# Fitting a minibinder to a DUF669 protein

The target, a DUF669 domain-containing protein from Limosilactobacillus, poses a mixed chemical problem. Its site sets aromatic rings among charged side chains, and extends into a tail where polar stretches give way to hydrophobic and acidic residues. A binder has to cover the greasy parts without leaving buried polar groups unpartnered.

Target sequence: MNNQQPLFVTNHNNTFGSQVPDEAGIYNVYVSPQSKAGNSKNGNPMASMDYIVLDGTQKGKHIFDRLVWSNNSQENHDLSIKRFNTPLIAAGYQDNEPVYSIPNFVQKMAKQKLAVETEWQKSDYNGNTYLVVTRYRMLQADGSQPNGQKRPQNNSNQANHGFNTANQANNKQPFNNNNGAPIDIDNDQLPF

Starting 93-residue minibinder: MRRRRRGYVYNIEDPEDAQLLGEIFIQLFPEVDSVLPILEEDEEGRLFLFLVLFDENGIYFLLDLYPIGPNLFEAILVDQDGNPQDTQRYRIR

All structures and binding changes here are a model's predictions, not experimental observations. Each trial edits the running best, and residues belong to the binder unless marked as the target's.

## Trial 1: R to T at position 4, S to W at position 34

This pair is predicted to bind far more weakly, and yields no reliable complex. Loop residue R4 only grazes target N187, but S34, in the first strand, lies against target M46 and hydrogen-bonds to target R66. Tryptophan removes that hydroxyl and may be too bulky, though the edits are not tested separately.

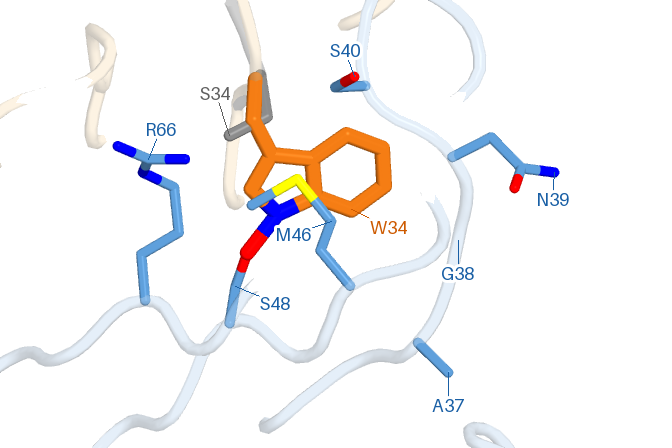
S to W at position 34 near target M46 and R66, with the old side chain gray, the new one orange and target residues blue. In every panel, a dashed line is a polar contact in that particular model; the text goes by what most predictions agree on, which may be fewer bonds.

## Trial 2: I to R at position 38, Q to V at position 80

The design ranks far lower, with no trustworthy placement on the target. Strand residue I38 originally meets target Q34 and D50, while loop residue Q80 reaches target V20, W120, Y130 and R151. Arginine may crowd the first spot, or valine may underfill the second.

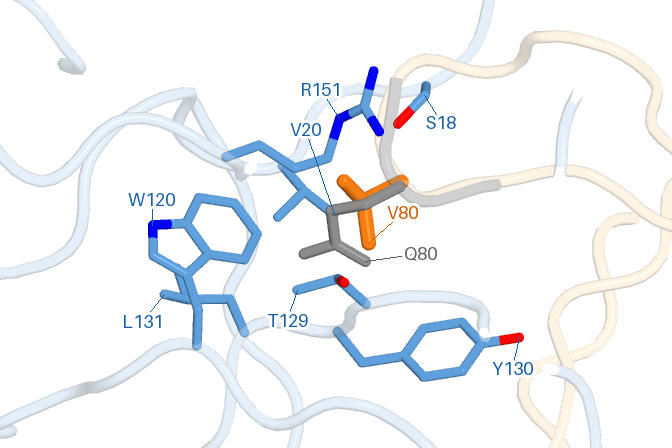
Q to V at position 80, with target V20, W120, Y130 and R151.

## Trial 3: F to R at position 54

Predicted binding is sharply reduced, and no dependable binding arrangement emerges. F54, in the second strand, rests against target R66. An aromatic ring is a good neighbour for arginine, so replacing it with another positive charge plausibly turns attraction into repulsion.

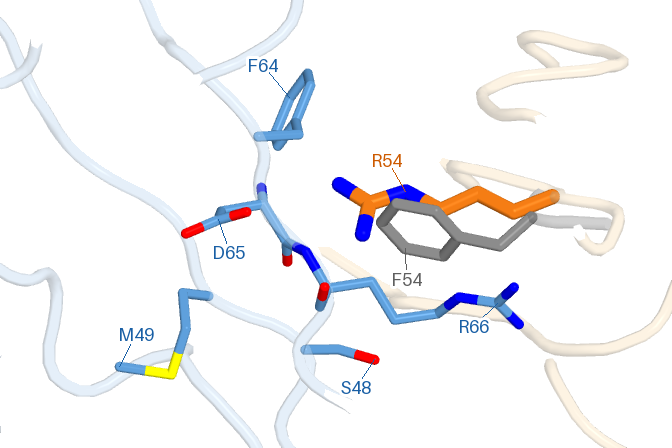
F to R at position 54, with target F64 and R66.

## Trial 4: S to W at position 34, L to P at position 62

The variant ranks much lower and cannot be placed with confidence. Tryptophan again replaces the serine beside target M46 and R66. L62 contacts target Y130 from the third strand, which proline could distort because it lacks a backbone NH. Either edit could be responsible, and the starting design remains the running best.

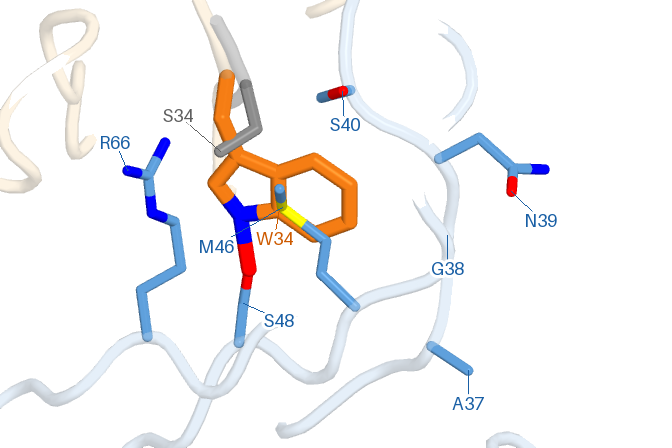
S to W at position 34, with target M46, S48 and R66.

## Trial 5: Q to A at position 27, I to K at position 59

This design is predicted to bind more tightly and becomes the running best. In the helix, A27 keeps glutamine's contact with target P191 but lets go of target F192. In the third strand, K59 trades isoleucine's contacts with target F64 and Y130 for a salt bridge to target D124, while Y60 takes over both rings. Adding a charge pair with the rings still covered may explain the gain, though neither edit is isolated.

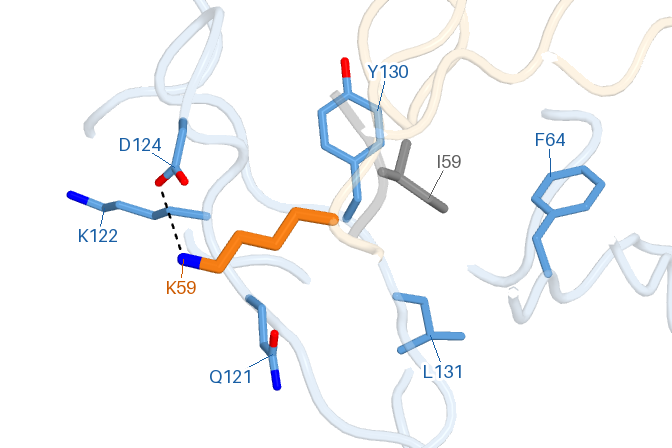
I to K at position 59, with target F64, D124 and Y130.

## Trial 6: D to K at position 81

Predicted binding is reduced. Loop residue D81 forms a salt bridge with target R151, whereas lysine only brushes that arginine and its surroundings. Neighbouring Q80 also loses its hold on target S18 and V20. The charge reversal probably accounts for the drop, and D81 stays.

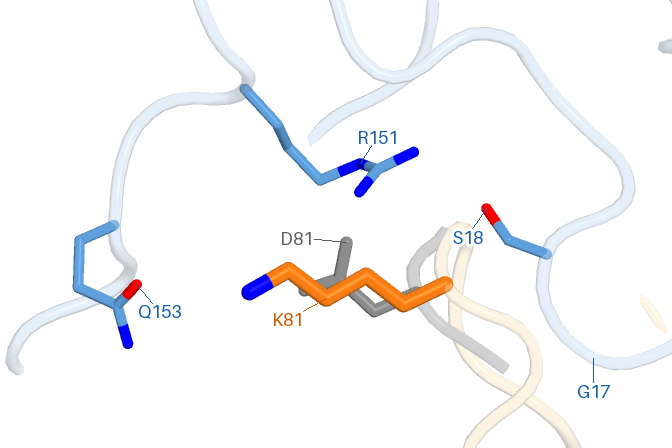
D to K at position 81, with target S18, R151 and Q153.

## Trial 7: A to L at position 27, R to N at position 91

Predicted binding is essentially unchanged, so neither edit is kept. Leucine touches target P191 just as alanine does. In the last strand, N91 replaces arginine's salt bridge to target D184 with a hydrogen bond and stops contacting target P182. Backbone hydrogen bonds to target I183 and I185 survive, suggesting that strand pairing matters more here than the side chain.

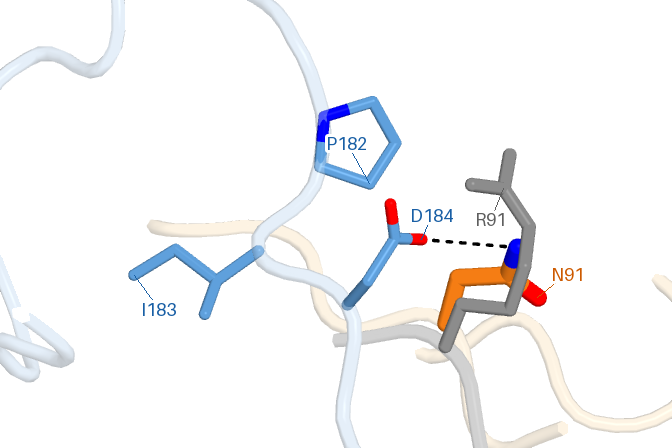
R to N at position 91, with target P182, I183 and D184.

## Trial 8: E to D at position 31

The edit ranks lower and is dropped. Loop residue E31 only skims target D124 and Y125. The shorter aspartate settles against target Y125, hydrogen-bonds to it through the backbone and forms a salt bridge with target K172. These added contacts do not explain the loss.

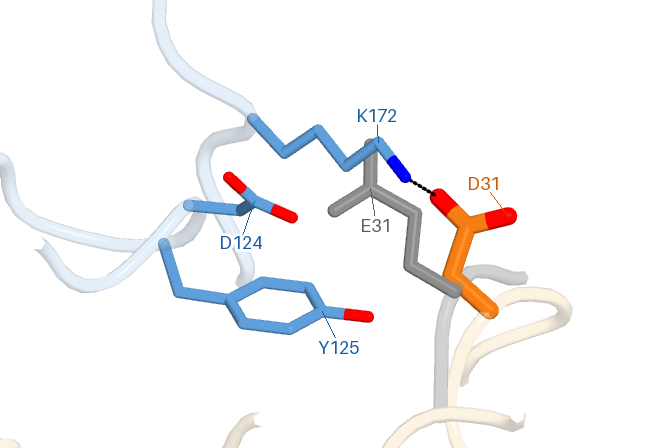
E to D at position 31, with target D124, Y125 and K172.

## Trial 9: L to N at position 36, K to I at position 59

The result is predicted to bind much more weakly and is discarded. L36, in the first strand, touches target K36, S48 and F64, but asparagine retains only the serine. Restoring I59 gives up the salt bridge to target D124 and displaces Y60 from target F64 and Y130. Uncovering target F64 is a plausible cost of the pair.

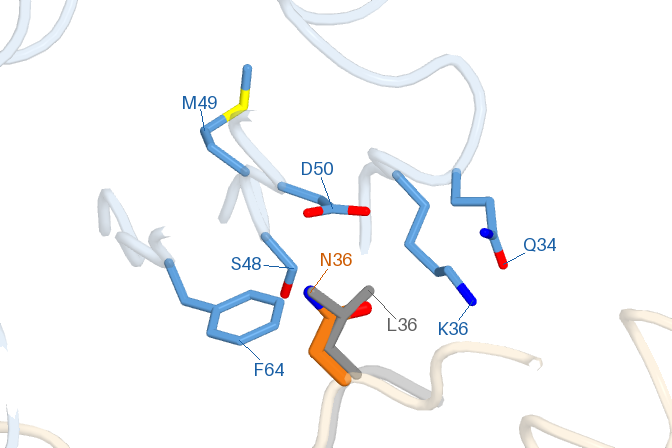
L to N at position 36, with target K36, S48 and F64.

## Trial 10: E to L at position 23

This variant ranks below the running best. Both side chains lie against target F192 from the helix, so leucine finds no new partner. Elsewhere, hydrogen bonds from R5 to target N187 and from S34 to target R66 disappear. The cost may be indirect, since the local contact does not account for it.

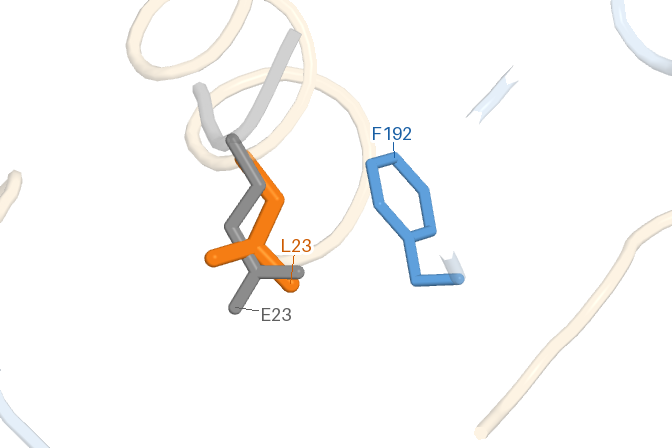
E to L at position 23, with target F192.

## Trial 11: G to N at position 58, Q to F at position 80

Predicted binding is improved, and both edits carry forward. In the third strand, G58 hardly reaches target R66, while asparagine hydrogen-bonds to its side chain and backbone. F80 keeps glutamine's contacts with target V20, Y130 and R151, loses target S18 and W120, and gains a backbone hydrogen bond to target R151. A polar partner for one arginine and a ring beside the other both make chemical sense, but their shares are unknown.

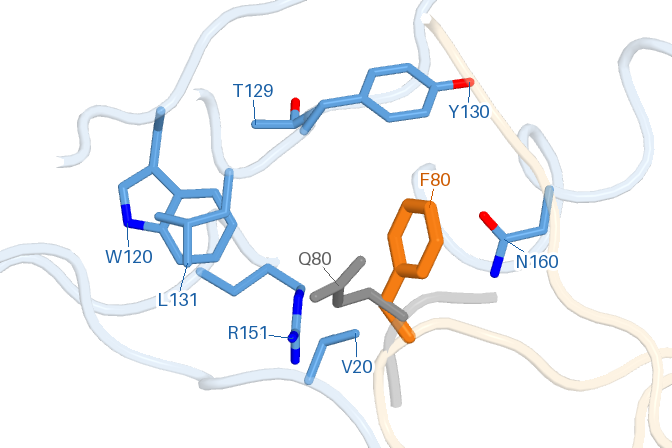
Q to F at position 80, with target V20, Y130 and R151.

## Trial 12: F to L at position 50

The edited design is predicted to bind more tightly, making it the running best. In the second strand, F50 touches target Q19, H62 and F64, while leucine touches only target Q19. D55 gains a hydrogen bond to target Y125, although N58 loses its bond to the backbone of target R66. The smaller side chain may let the sheet settle better, but the contacts alone leave this uncertain.

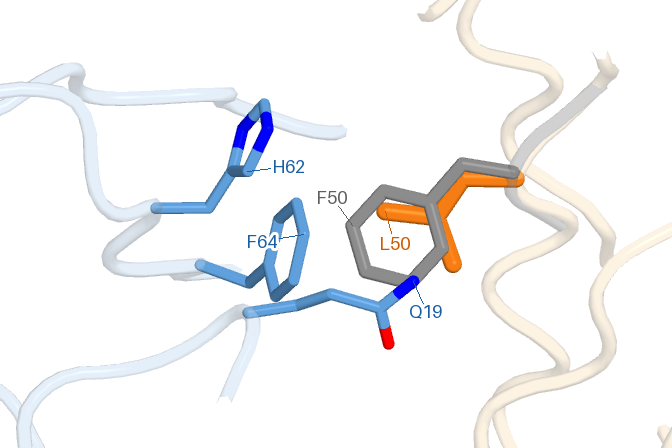
F to L at position 50, with target Q19, H62 and F64.

## Trial 13: F to G at position 48, F to D at position 80

The pair ranks lower and is not kept. Strand residue F48 has only a glancing contact with target Q19, and glycine has no lasting one. D80 stays beside target R151 and hydrogen-bonds to target T129 and N154, but abandons target V20 and Y130. Lost hydrophobic cover, or a strand loosened by glycine, could outweigh the new bonds.

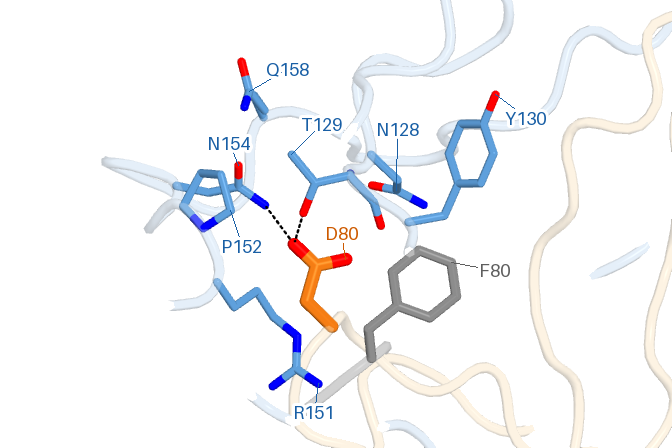
F to D at position 80, with target T129, Y130, R151 and N154.

## Trial 14: D to L at position 33, L to Y at position 53

Predicted binding is greatly reduced, so the running best stands. Strand residue D33 forms a salt bridge with target R66, hydrogen-bonds to the backbone of target K41 and touches target S40. Leucine merely leans on target K41. Losing this polar network is the likelier cause, although position 53, which has no persistent target contact either way, could affect the fold.

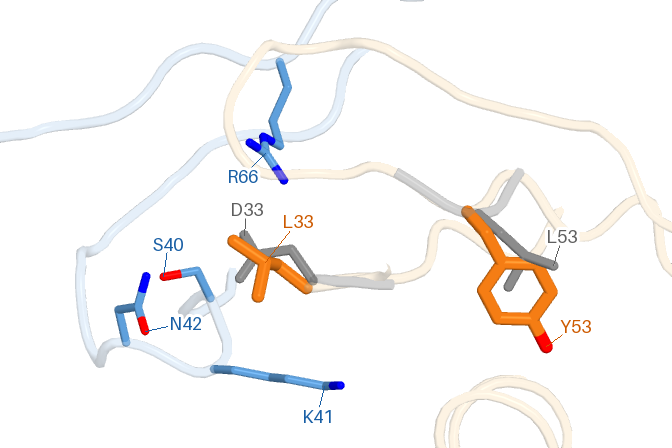
D to L at position 33 and L to Y at position 53, with target S40, K41 and R66.

## Trial 15: L to I at position 72, A to G at position 75

This variant is predicted to bind more weakly and is set aside. Both edits lie in the fourth strand. Isoleucine loses leucine's contact with target P182, while position 75 stays at the fringe of target F175. The altered branching may fit less well, or glycine may destabilise the strand.

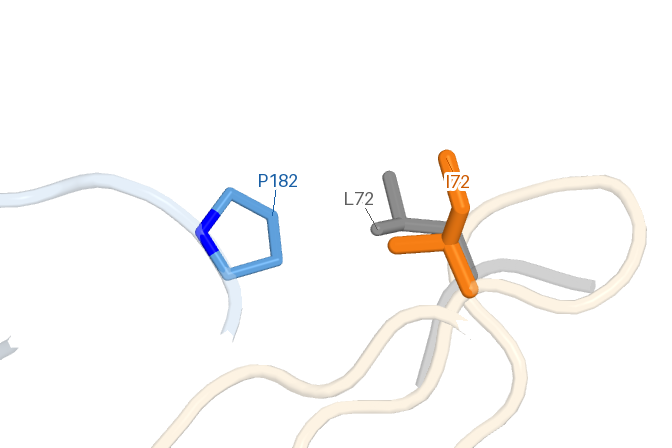
L to I at position 72, with target P182.

## The final design

The overall best comes from trial 12 and ranks far higher than the start, with a confidently modelled interface. It carries A27, L50, N58, K59 and F80.

Final sequence: MRRRRRGYVYNIEDPEDAQLLGEIFIALFPEVDSVLPILEEDEEGRLFLLLVLFDENNKYFLLDLYPIGPNLFEAILVDFDGNPQDTQRYRIR

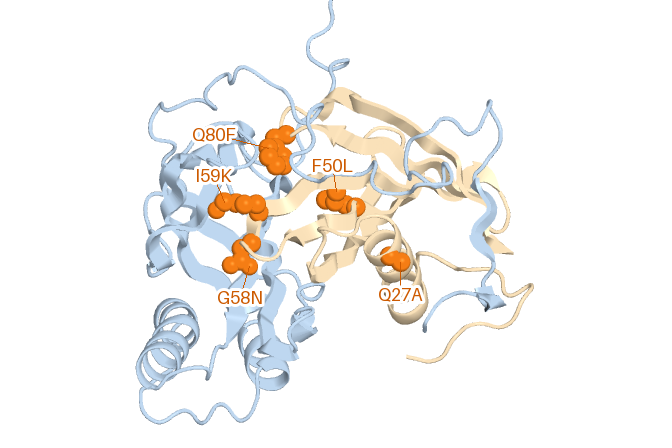
The final complex, with the target pale blue, the binder pale orange and the changed side chains as orange spheres.

## What this target wants

The predictions favor surrounding target R66 with complementary groups: an acid at 33, small polar side chains at 34 and 58, and an aromatic ring at 54. Beside target R151, they favor an acid at 81 and, from paired edits, phenylalanine at 80.

Hydrophobic L36, I38, V52 and Y60 cover target F64, while leucine is preferred to phenylalanine at 50. K59 ends up hydrogen-bonded to target Q121 and lying against target Y125 and Y130, so its value may extend beyond its charge. The target's tail is held by backbone pairing at 89, 91 and 93, with L72 against target P182.

The predictions argue against positive charge at 54 or 81, aspartate at 31 and leucine at 23. Paired edits also counsel caution with tryptophan at 34, leucine at 33, asparagine at 36, and proline or glycine in the strands.